# Minibinder variants against a Chloroflexota metallo-beta-lactamase domain-containing protein

Target sequence, possibly one domain of the full protein: MGSKARSRWTCRWSGSSTSTPAPKPQRGFDRLVALVVLTHPHSDHISGLTEILGRYQVRHVLEREFAHDTPQHADWRRAVGVESSVELLARQGMTVTFDDGVTLEVLGPPKKLLSNTLSDIDNASVVLRVAYGKVGFLLAGDVFREGESLIANNDGRSSSQVLKVGHHGSRSSSSERFLNAVSPVLAVISAGEDNRFDHPHVETLARLSDYVSAANIYVTSKHGSVEMVTNGETLTVKTER

Starting binder, 64 residues: MSDTTTIKIRDKDGNTLAEFQYDSNGLTVTMFDSDDDDDDVEYEFDAEYDPETGTLKVSYEEIN

Predicted starting complex, target first:
Amino acid sequence: MGSKARSRWTCRWSGSSTSTPAPKPQRGFDRLVALVVLTHPHSDHISGLTEILGRYQVRHVLEREFAHDTPQHADWRRAVGVESSVELLARQGMTVTFDDGVTLEVLGPPKKLLSNTLSDIDNASVVLRVAYGKVGFLLAGDVFREGESLIANNDGRSSSQVLKVGHHGSRSSSSERFLNAVSPVLAVISAGEDNRFDHPHVETLARLSDYVSAANIYVTSKHGSVEMVTNGETLTVKTER
Amino acid sequence: MSDTTTIKIRDKDGNTLAEFQYDSNGLTVTMFDSDDDDDDVEYEFDAEYDPETGTLKVSYEEIN
Repeated sequence: MGSKARSRWTCRWSGSSTSTPAPKPQRGFDRLVALVVLTHPHSDHISGLTEILGRYQVRHVLEREFAHDTPQHADWRRAVGVESSVELLARQGMTVTFDDGVTLEVLGPPKKLLSNTLSDIDNASVVLRVAYGKVGFLLAGDVFREGESLIANNDGRSSSQVLKVGHHGSRSSSSERFLNAVSPVLAVISAGEDNRFDHPHVETLARLSDYVSAANIYVTSKHGSVEMVTNGETLTVKTER
Repeated sequence: MSDTTTIKIRDKDGNTLAEFQYDSNGLTVTMFDSDDDDDDVEYEFDAEYDPETGTLKVSYEEIN
């Protein structure tokens, strides 16, 4: 048995926590925020996560590596400091496990970030797989085909019933090799109604249609927010519209 | 503006075990159902990181 290096702490957020410098107002203790993960490379989009750190006791954050020198990133760094959160760098092979069998796996980026790609910054997105029972959800961030190749070469461990389509449905993502490796039966695409990139691109929808029936492709510009509910055996989808 | 994808995981009795909220900012993991109407429930939160395996094990216990 090799020895392990362990770090251990205890959090309590009903005003009794010794790991928190000052108790925050806690409404709805059934709303414990266990983890926040920065997944996308552009720090000017992280204001919502900074607000979460301000409202809740968040003990752990998983970081992507590419940081931008922006006011939003500076605000994020300040909030992490005030919260005294434990920061872990998100890399392929890292896992988070919960008592109840829910798992979160980091599928990318690799320990050595990709370089000389179509977009090294986007390929540094944190790609996640959420799983419970027989149901897996792959959250592809903004990776392009180069990042997708690494995920596709994961010896079948990237197979997932649900794909959160990468890069808003850009034609530079959702490559055939990647889609084969994931083999989804349901897809969710986040794209603004009047986005300046015309996402999702018709090429991406065409590739998806080889795997996912039209009834199981959800686009947020059309359906609004998408909520998926699973008990580990079945999956139900609810949309805002 | 309605860009959020939510993954809600429930046990066989319909209790929410975890909720994942995902958008262009990142992922937020909430462990317990915000729809419960029970007030003043306390949880002791314990997490262990094993750098050899890269595993963060999150556990919790209700305090009565």

The site is made largely of target strands, and the binder's strands pair with them backbone to backbone. Its first strand runs along target Val226 to Thr230, its third along target Ala34 to Val37, and its fifth along target Thr95 to Asp99. Between these lies a hydrophobic surface that includes target Leu35, Phe98, Val102, Leu104 and Leu128.

All structures and binding outcomes here are computer predictions, not measurements. Each variant is built on the running best, initially the starting binder, and compared with it. Residues belong to the binder unless marked as the target's.

## Thr6Ile + Leu27Asn + Met31Arg

Thr6Ile + Leu27Asn + Met31Arg is a much poorer predicted binder. Leu27, on the third strand, pairs with target Val37 and packs against target Val37, Leu104 and Leu128. Asparagine gives all this up. In the following loop, arginine loses the contact of Met31 with target Phe98, and the binder shifts. Ile6 keeps threonine's contacts, so the likely cause is putting polar groups in place of hydrophobic ones at positions 27 and 31.

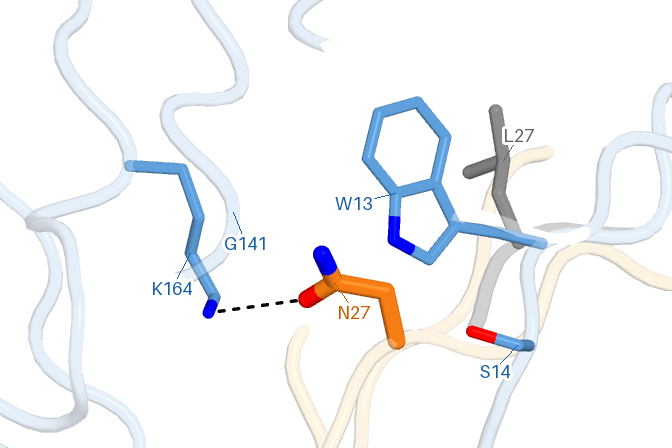
Leu27Asn near target Gly141 and Lys164, with the old binder overlaid on the new pose (old side chain gray, new orange, target residues blue). Here and below, any dashes link polar atoms that lie close in one sampled model; the text counts only contacts that most of the models share.

## Asn25Asp + Phe45Val + Ser59Thr

With Asn25Asp + Phe45Val + Ser59Thr, predicted binding is about unchanged. Asp25, in a loop, stays against target His45 and Leu49 and adds hydrogen bonds to target Thr39 and Ser43. On the fourth strand, Val45 trades phenylalanine's packing on target Cys11, Leu32 and Ala34 for packing and backbone pairing with target Trp9. Thr59 rests on target Asp99. Gains and losses may cancel, and the starting binder is retained.

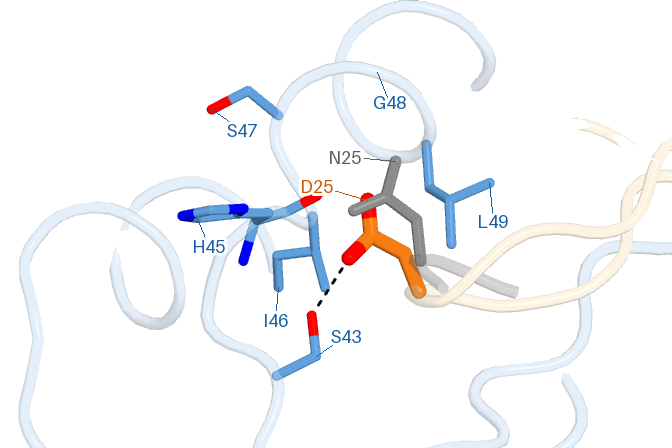
Asn25Asp beside target Ser43, His45, Ile46 and Leu49.

## Asp3His + Gly54His + Leu56Thr

Asp3His + Gly54His + Leu56Thr gives a much poorer predicted binder. His3, near the N-terminus, gains contact with target Thr220 and Gly224, but the pose shifts and the fifth strand loosens. Position 54 no longer pairs with target Thr95, and Thr56 loses both leucine's backbone pairing and its packing on target His60 and Val96. A small polar side chain may be unable to hold this strand down, although His54 could also be responsible.

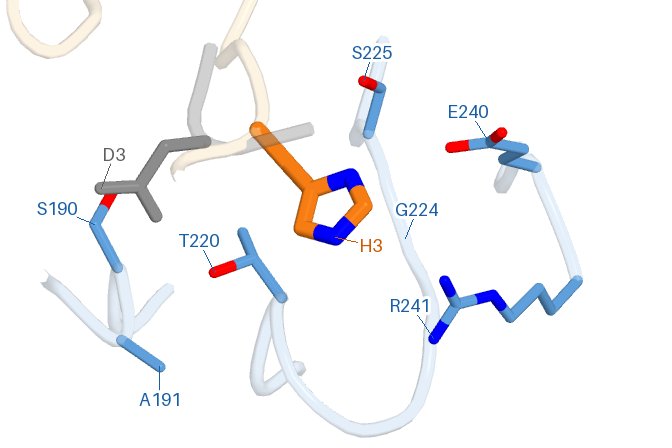
Asp3His near target Thr220, Gly224 and Ser225.

## Ala18Val + Leu27Arg + Val29Ile

A much poorer predicted binder results from Ala18Val + Leu27Arg + Val29Ile. The variant cannot be placed reliably on the target, so its contacts are unknown. All three original residues face hydrophobic side chains: Ala18 meets target Val102, Leu27 target Leu104 and Leu128, and Val29 target Leu35 and Phe98. Burying arginine's charge there would be costly, and the other mutations may add crowding.

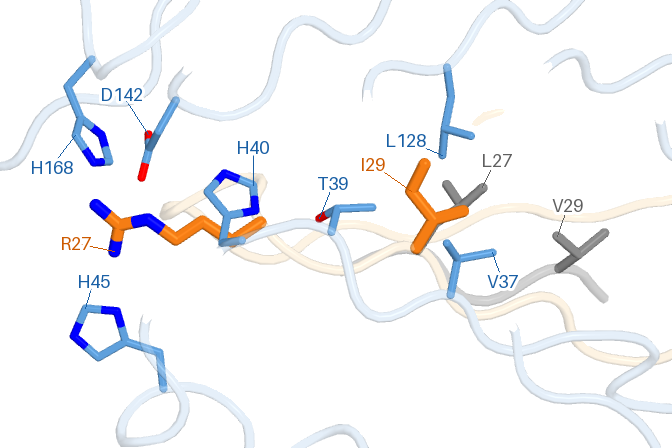
Leu27Arg and Val29Ile, overlaid on the earlier design's pose, with target Val37, Thr39 and Leu128.

## Thr6Ile + Leu27Asn + Met31Leu

Thr6Ile + Leu27Asn + Met31Leu is a poorer predicted binder. Asn27 again leaves the hydrophobic patch, keeping only a backbone hydrogen bond to target Thr39. The pose shifts, and Tyr22 loses target Thr39, His40 and Gly141. Leu31, however, packs on target Leu35 and Phe98. Only position 31 separates this variant from the first, so the milder drop suggests that leucine suits it better than arginine.

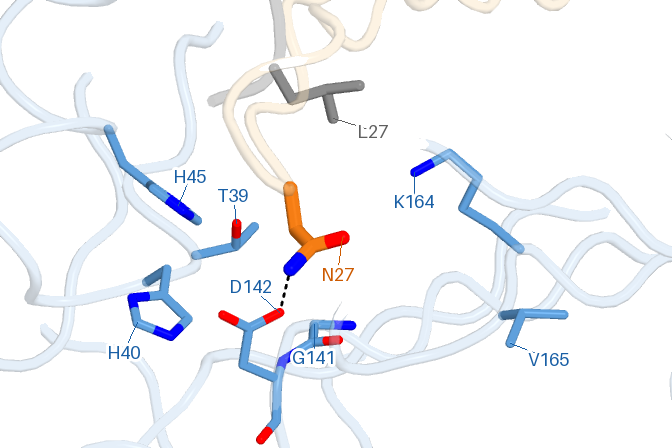
Leu27Asn near target Thr39 and His40, with the old binder overlaid on the new pose.

## Ser2Leu + Thr5Tyr + Ser34Asp

Ser2Leu + Thr5Tyr + Ser34Asp also makes a poorer predicted binder. On the first strand, Tyr5 reaches beyond target Lys164 to target Leu139, Val226 and Met228, while loop residue Asp34 forms a salt bridge with target Arg8. Yet the binder shifts: Leu2 lacks serine's hydrogen bonds to target Ser225 and Glu240, and Thr4 unpairs from target Val226. Tyr22 also leaves target Leu139, perhaps displaced by the new ring.

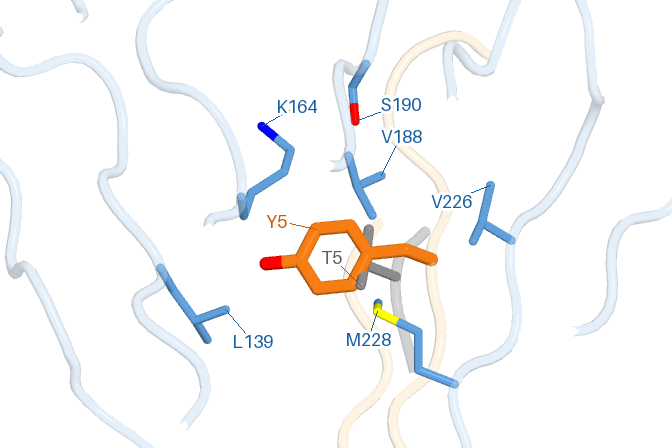
Thr5Tyr among target Leu139, Lys164, Val226 and Met228.

## Thr6Glu + Glu48Gln + Leu56Phe

The combination Thr6Glu + Glu48Gln + Leu56Phe is a poorer predicted binder. Glu6 preserves the first strand's pairing but brings a negative charge close to target Glu227, and repulsion is a plausible cause. Phe56 keeps leucine's contacts and adds target Leu88. Position 48 has little contact with either side chain.

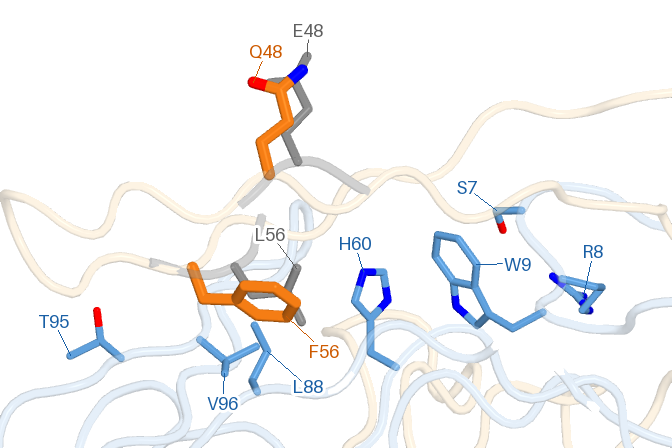
Leu56Phe and Glu48Gln, with target Arg8, His60, Leu88 and Val96.

## Thr6Ile + Phe45Val + Val58Ile

Thr6Ile + Phe45Val + Val58Ile is a better predicted binder and becomes the running best. Ile6 lies against target Glu227 without adding charge, and Val45 again pairs with and packs on target Trp9. On the fifth strand, the longer Ile58 reaches target Val96 as well as Phe98, though its backbone bond to target Asp99 goes. All three are beta-branched hydrophobic residues, which generally suit strands. The extra packing at 58 is a reasonable explanation, but no variant isolates it.

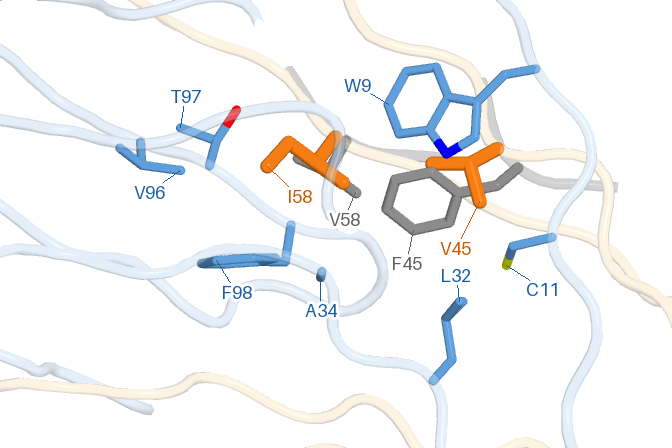
Phe45Val and Val58Ile, with target Trp9, Leu32, Val96 and Phe98.

## Arg10Glu + Tyr22Ile + Leu27Lys

Against the new running best, Arg10Glu + Tyr22Ile + Leu27Lys is a poorer predicted binder. Lys27 abandons the hydrophobic patch for target His40, His45 and a salt bridge with target Asp142, and the pose shifts. On the second strand, Ile22 keeps only target Leu139, losing tyrosine's wider packing and its hydrogen bond to target Gly141. Glu10 retains arginine's contacts. The new salt bridge apparently cannot repay the lost packing.

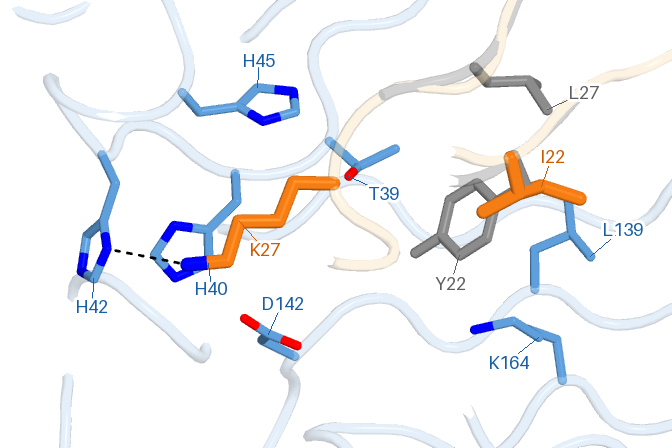
Leu27Lys and Tyr22Ile near target His40, Leu139 and Asp142, with the old binder overlaid on the new pose.

## Thr28Val + Phe32Ala + Ser34Phe

Thr28Val + Phe32Ala + Ser34Phe is neither a better nor a poorer predicted binder, and is not carried forward. Val28, on the third strand, picks up target Ile52. In the loop, removing the ring at 32 costs only glancing contacts, while the ring added at 34 meets target Leu32. These positions seem peripheral.

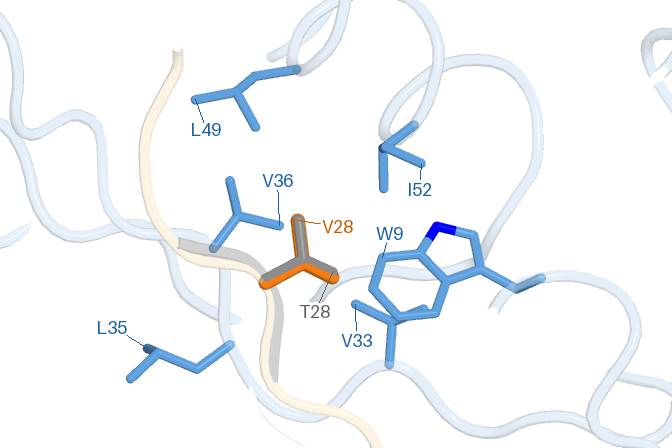
Thr28Val near target Val36, Leu49 and Ile52.

## Phe20Tyr + Val29Ile + Asp38Glu

Phe20Tyr + Val29Ile + Asp38Glu yields a much poorer predicted binder. The contacts do little to explain it. Tyr20 still packs on target Val102 and Val130, Ile29 keeps target Leu35 and Phe98, and loop position 38 is hardly involved. Nearby, Leu17 loses target Asp100 and Tyr132. A buried hydroxyl at 20 or an extra carbon at 29 may strain a snug hydrophobic fit.

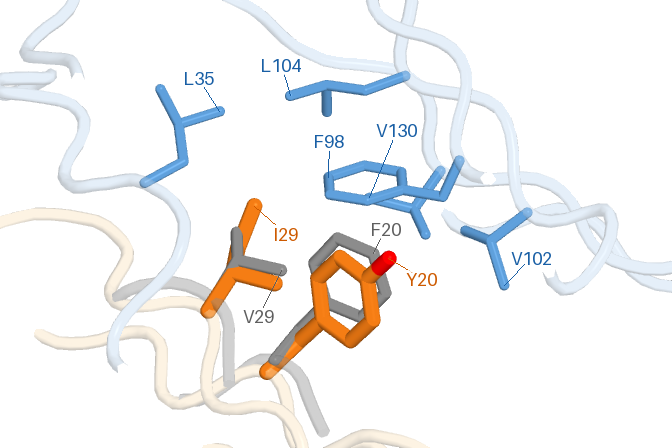
Val29Ile and Phe20Tyr against target Leu35, Phe98, Val102 and Val130.

## Thr28Val + Ala47Asp + Gly54Asn

With Thr28Val + Ala47Asp + Gly54Asn, the design is a better predicted binder, and all three mutations join the running best. On the fourth strand, Ala47 pairs with target Ser7 and packs on target Trp9. Aspartate keeps the pairing, hydrogen-bonds to both residues, forms a salt bridge with target Arg59 and contacts target His60, a good match for this polar, basic spot. Asn54 keeps the backbone bond to target Thr95 and adds packing on target Met94. Val28 only grazes the target, so positions 47 and 54 are the likelier contributors.

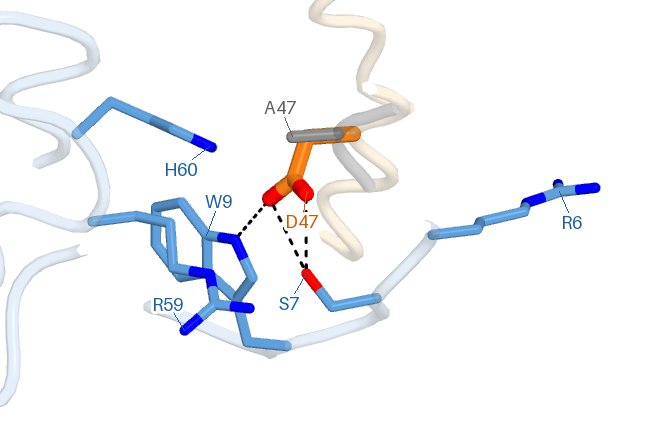
Ala47Asp among target Ser7, Trp9, Arg59 and His60.

## Arg10Lys + Ser24Glu + Leu27Asp

Arg10Lys + Ser24Glu + Leu27Asp is a much poorer predicted binder. Asp27 turns to target Thr39 and Leu49, giving up target Val37, Leu104 and Leu128 as the pose shifts. Lys10 preserves arginine's contacts with target Val229 and Thr230, and loop residue Glu24 makes only faint contact. A carboxylate in leucine's hydrophobic place is the likeliest problem.

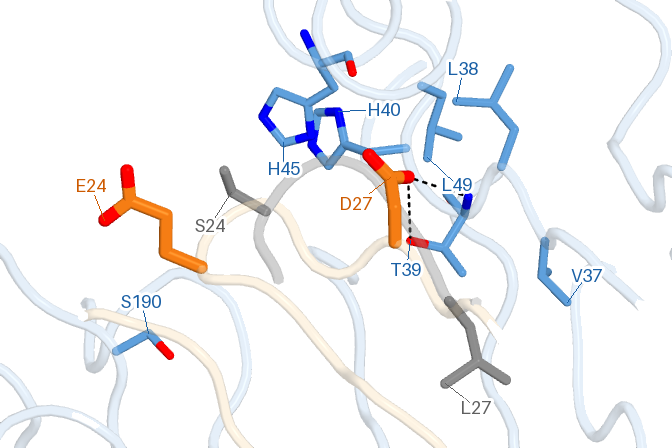
Leu27Asp and Ser24Glu, with target Val37, Thr39, Leu49 and Ser190.

## Arg10Lys + Ser34Asp + Asp47Ser

Arg10Lys + Ser34Asp + Asp47Ser makes a comparable predicted binder, and the running best stands. Lys10 again behaves like arginine, and Asp34 finds no lasting partner. Ser47 loses the salt bridge with target Arg59 but hydrogen-bonds to target Ser7 and His60. The salt bridge therefore seems dispensable when another small polar residue fills the spot.

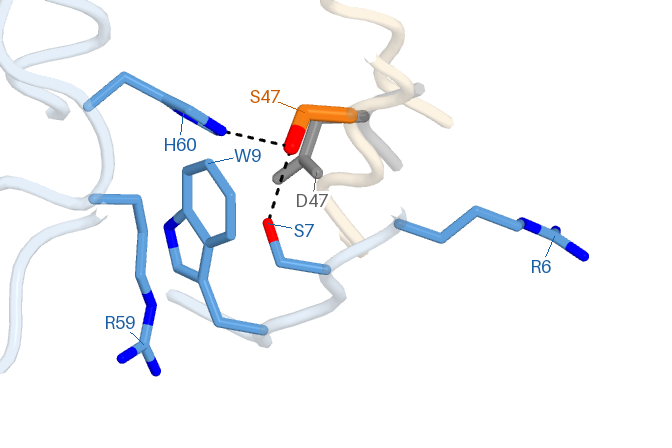
Asp47Ser beside target Ser7, Arg59 and His60.

## Arg10Lys + Leu27Asp + Ser34Phe

Arg10Lys + Leu27Asp + Ser34Phe comes out a much poorer predicted binder. Asp27 lies against target His45 and Leu49, away from leucine's patch, and Phe20 loses target Phe98. Lys10 keeps its contacts, and Phe34 only brushes the target. Both have appeared in variants with unchanged predictions, which points strongly to Leu27Asp.

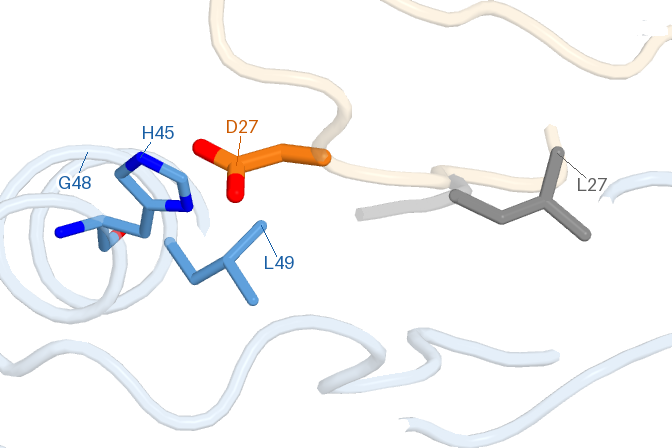
Leu27Asp near target His45, Gly48 and Leu49, with the old binder overlaid on the new pose.

## Ser24Thr + Gly26Asn + Pro51Thr

A poorer predicted binder comes from Ser24Thr + Gly26Asn + Pro51Thr. Each mutation adds contact: Thr24 with target His168, Asn26 with target Thr39 and Leu49, and Thr51 through hydrogen bonds to target Ser3. Meanwhile, Leu17 loses target Val102 and Phe20 loses target Phe98. Glycine and proline often shape turns, so replacing them may disturb the neighboring strands, though the cause is uncertain.

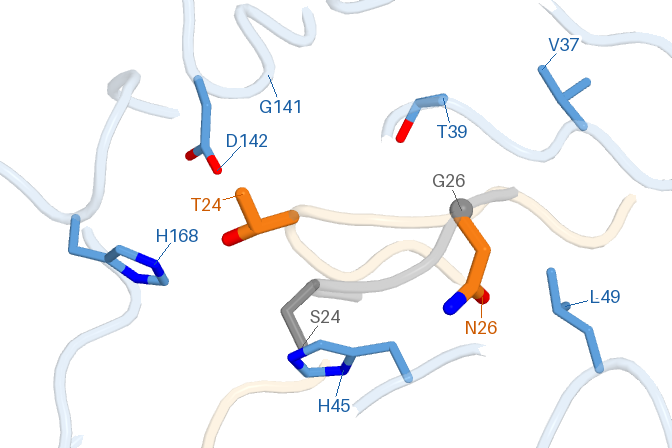
Gly26Asn and Ser24Thr near target Thr39, Leu49 and His168.

## Ile6Leu + Asp46Asn + Asn54Asp

Ile6Leu + Asp46Asn + Asn54Asp leaves predicted binding about level and is not adopted. Leu6 makes the same contacts as isoleucine. On the fourth strand, Asn46 loses aspartate's salt bridge with target Arg8, while Asp54 gains one with target Arg91 and keeps target Met94 and Thr95. The changes may offset each other, or both may matter little.

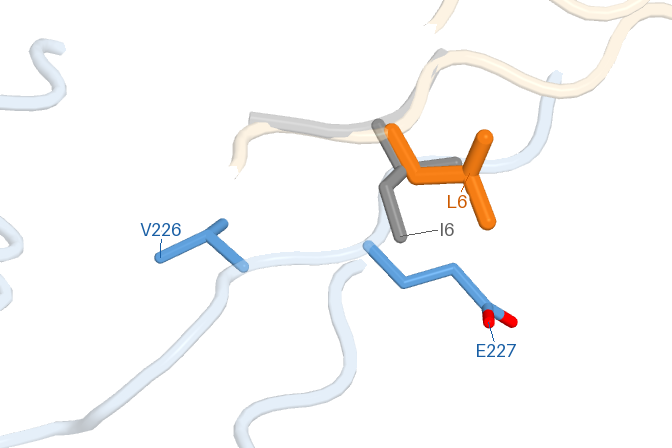
Ile6Leu beside target Val226 and Glu227.

## Ser24Asn + Glu42Gln + Ile63Thr

Ser24Asn + Glu42Gln + Ile63Thr is an equivalent predicted binder, so the running best is kept. Gln42, on the fourth strand, still packs on target Arg12 but cannot form glutamate's salt bridge. Loop positions 24 and 63 have little contact before or after. This charge pair, too, appears to contribute little.

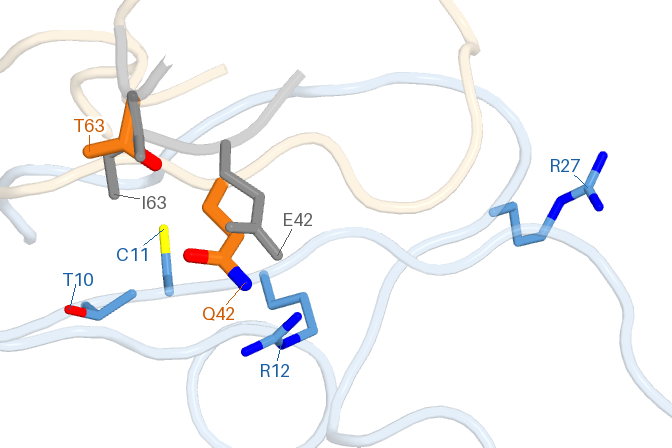
Glu42Gln and Ile63Thr near target Thr10, Cys11 and Arg12.

## The final design

The best design overall carries Thr6Ile + Thr28Val + Phe45Val + Ala47Asp + Gly54Asn + Val58Ile. It is a better predicted binder than the start, with a confidently modelled interface.

Final sequence: MSDTTIIKIRDKDGNTLAEFQYDSNGLVVTMFDSDDDDDDVEYEVDDEYDPETNTLKISYEEIN

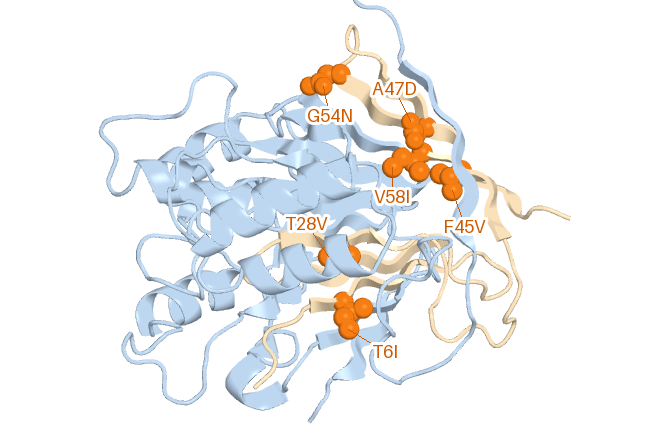
The final complex, with the target pale blue, the binder pale orange and side chains that differ from the start as orange spheres.

## What the target wants from a binder

The predictions favor strands that pair with the target's backbone and enclose well-fitted hydrophobic side chains. The clearest preference is Leu27 against target Val37, Leu104 and Leu128: every variant with a polar or charged residue there fares worse. Phe20, Tyr22, Val29 and a hydrophobic residue at 31 complete this core and look best left alone. Leu56 and Ile58 hold the fifth strand against target Val96 and Phe98.

Toward the edges, the predictions favor an uncharged residue such as isoleucine or leucine at 6, beside target Glu227, and accept valine at 45 against target Trp9. Aspartate or serine suits 47, near target Ser7 and His60, and asparagine or aspartate suits 54.

They argue against charge in the hydrophobic core, an acid next to target Glu227, extra bulk at 20 and 29, and replacing Gly26 and Pro51, though these mutations appear only in combinations. Added hydrogen bonds and salt bridges do not appear to make up for lost core packing or strand pairing.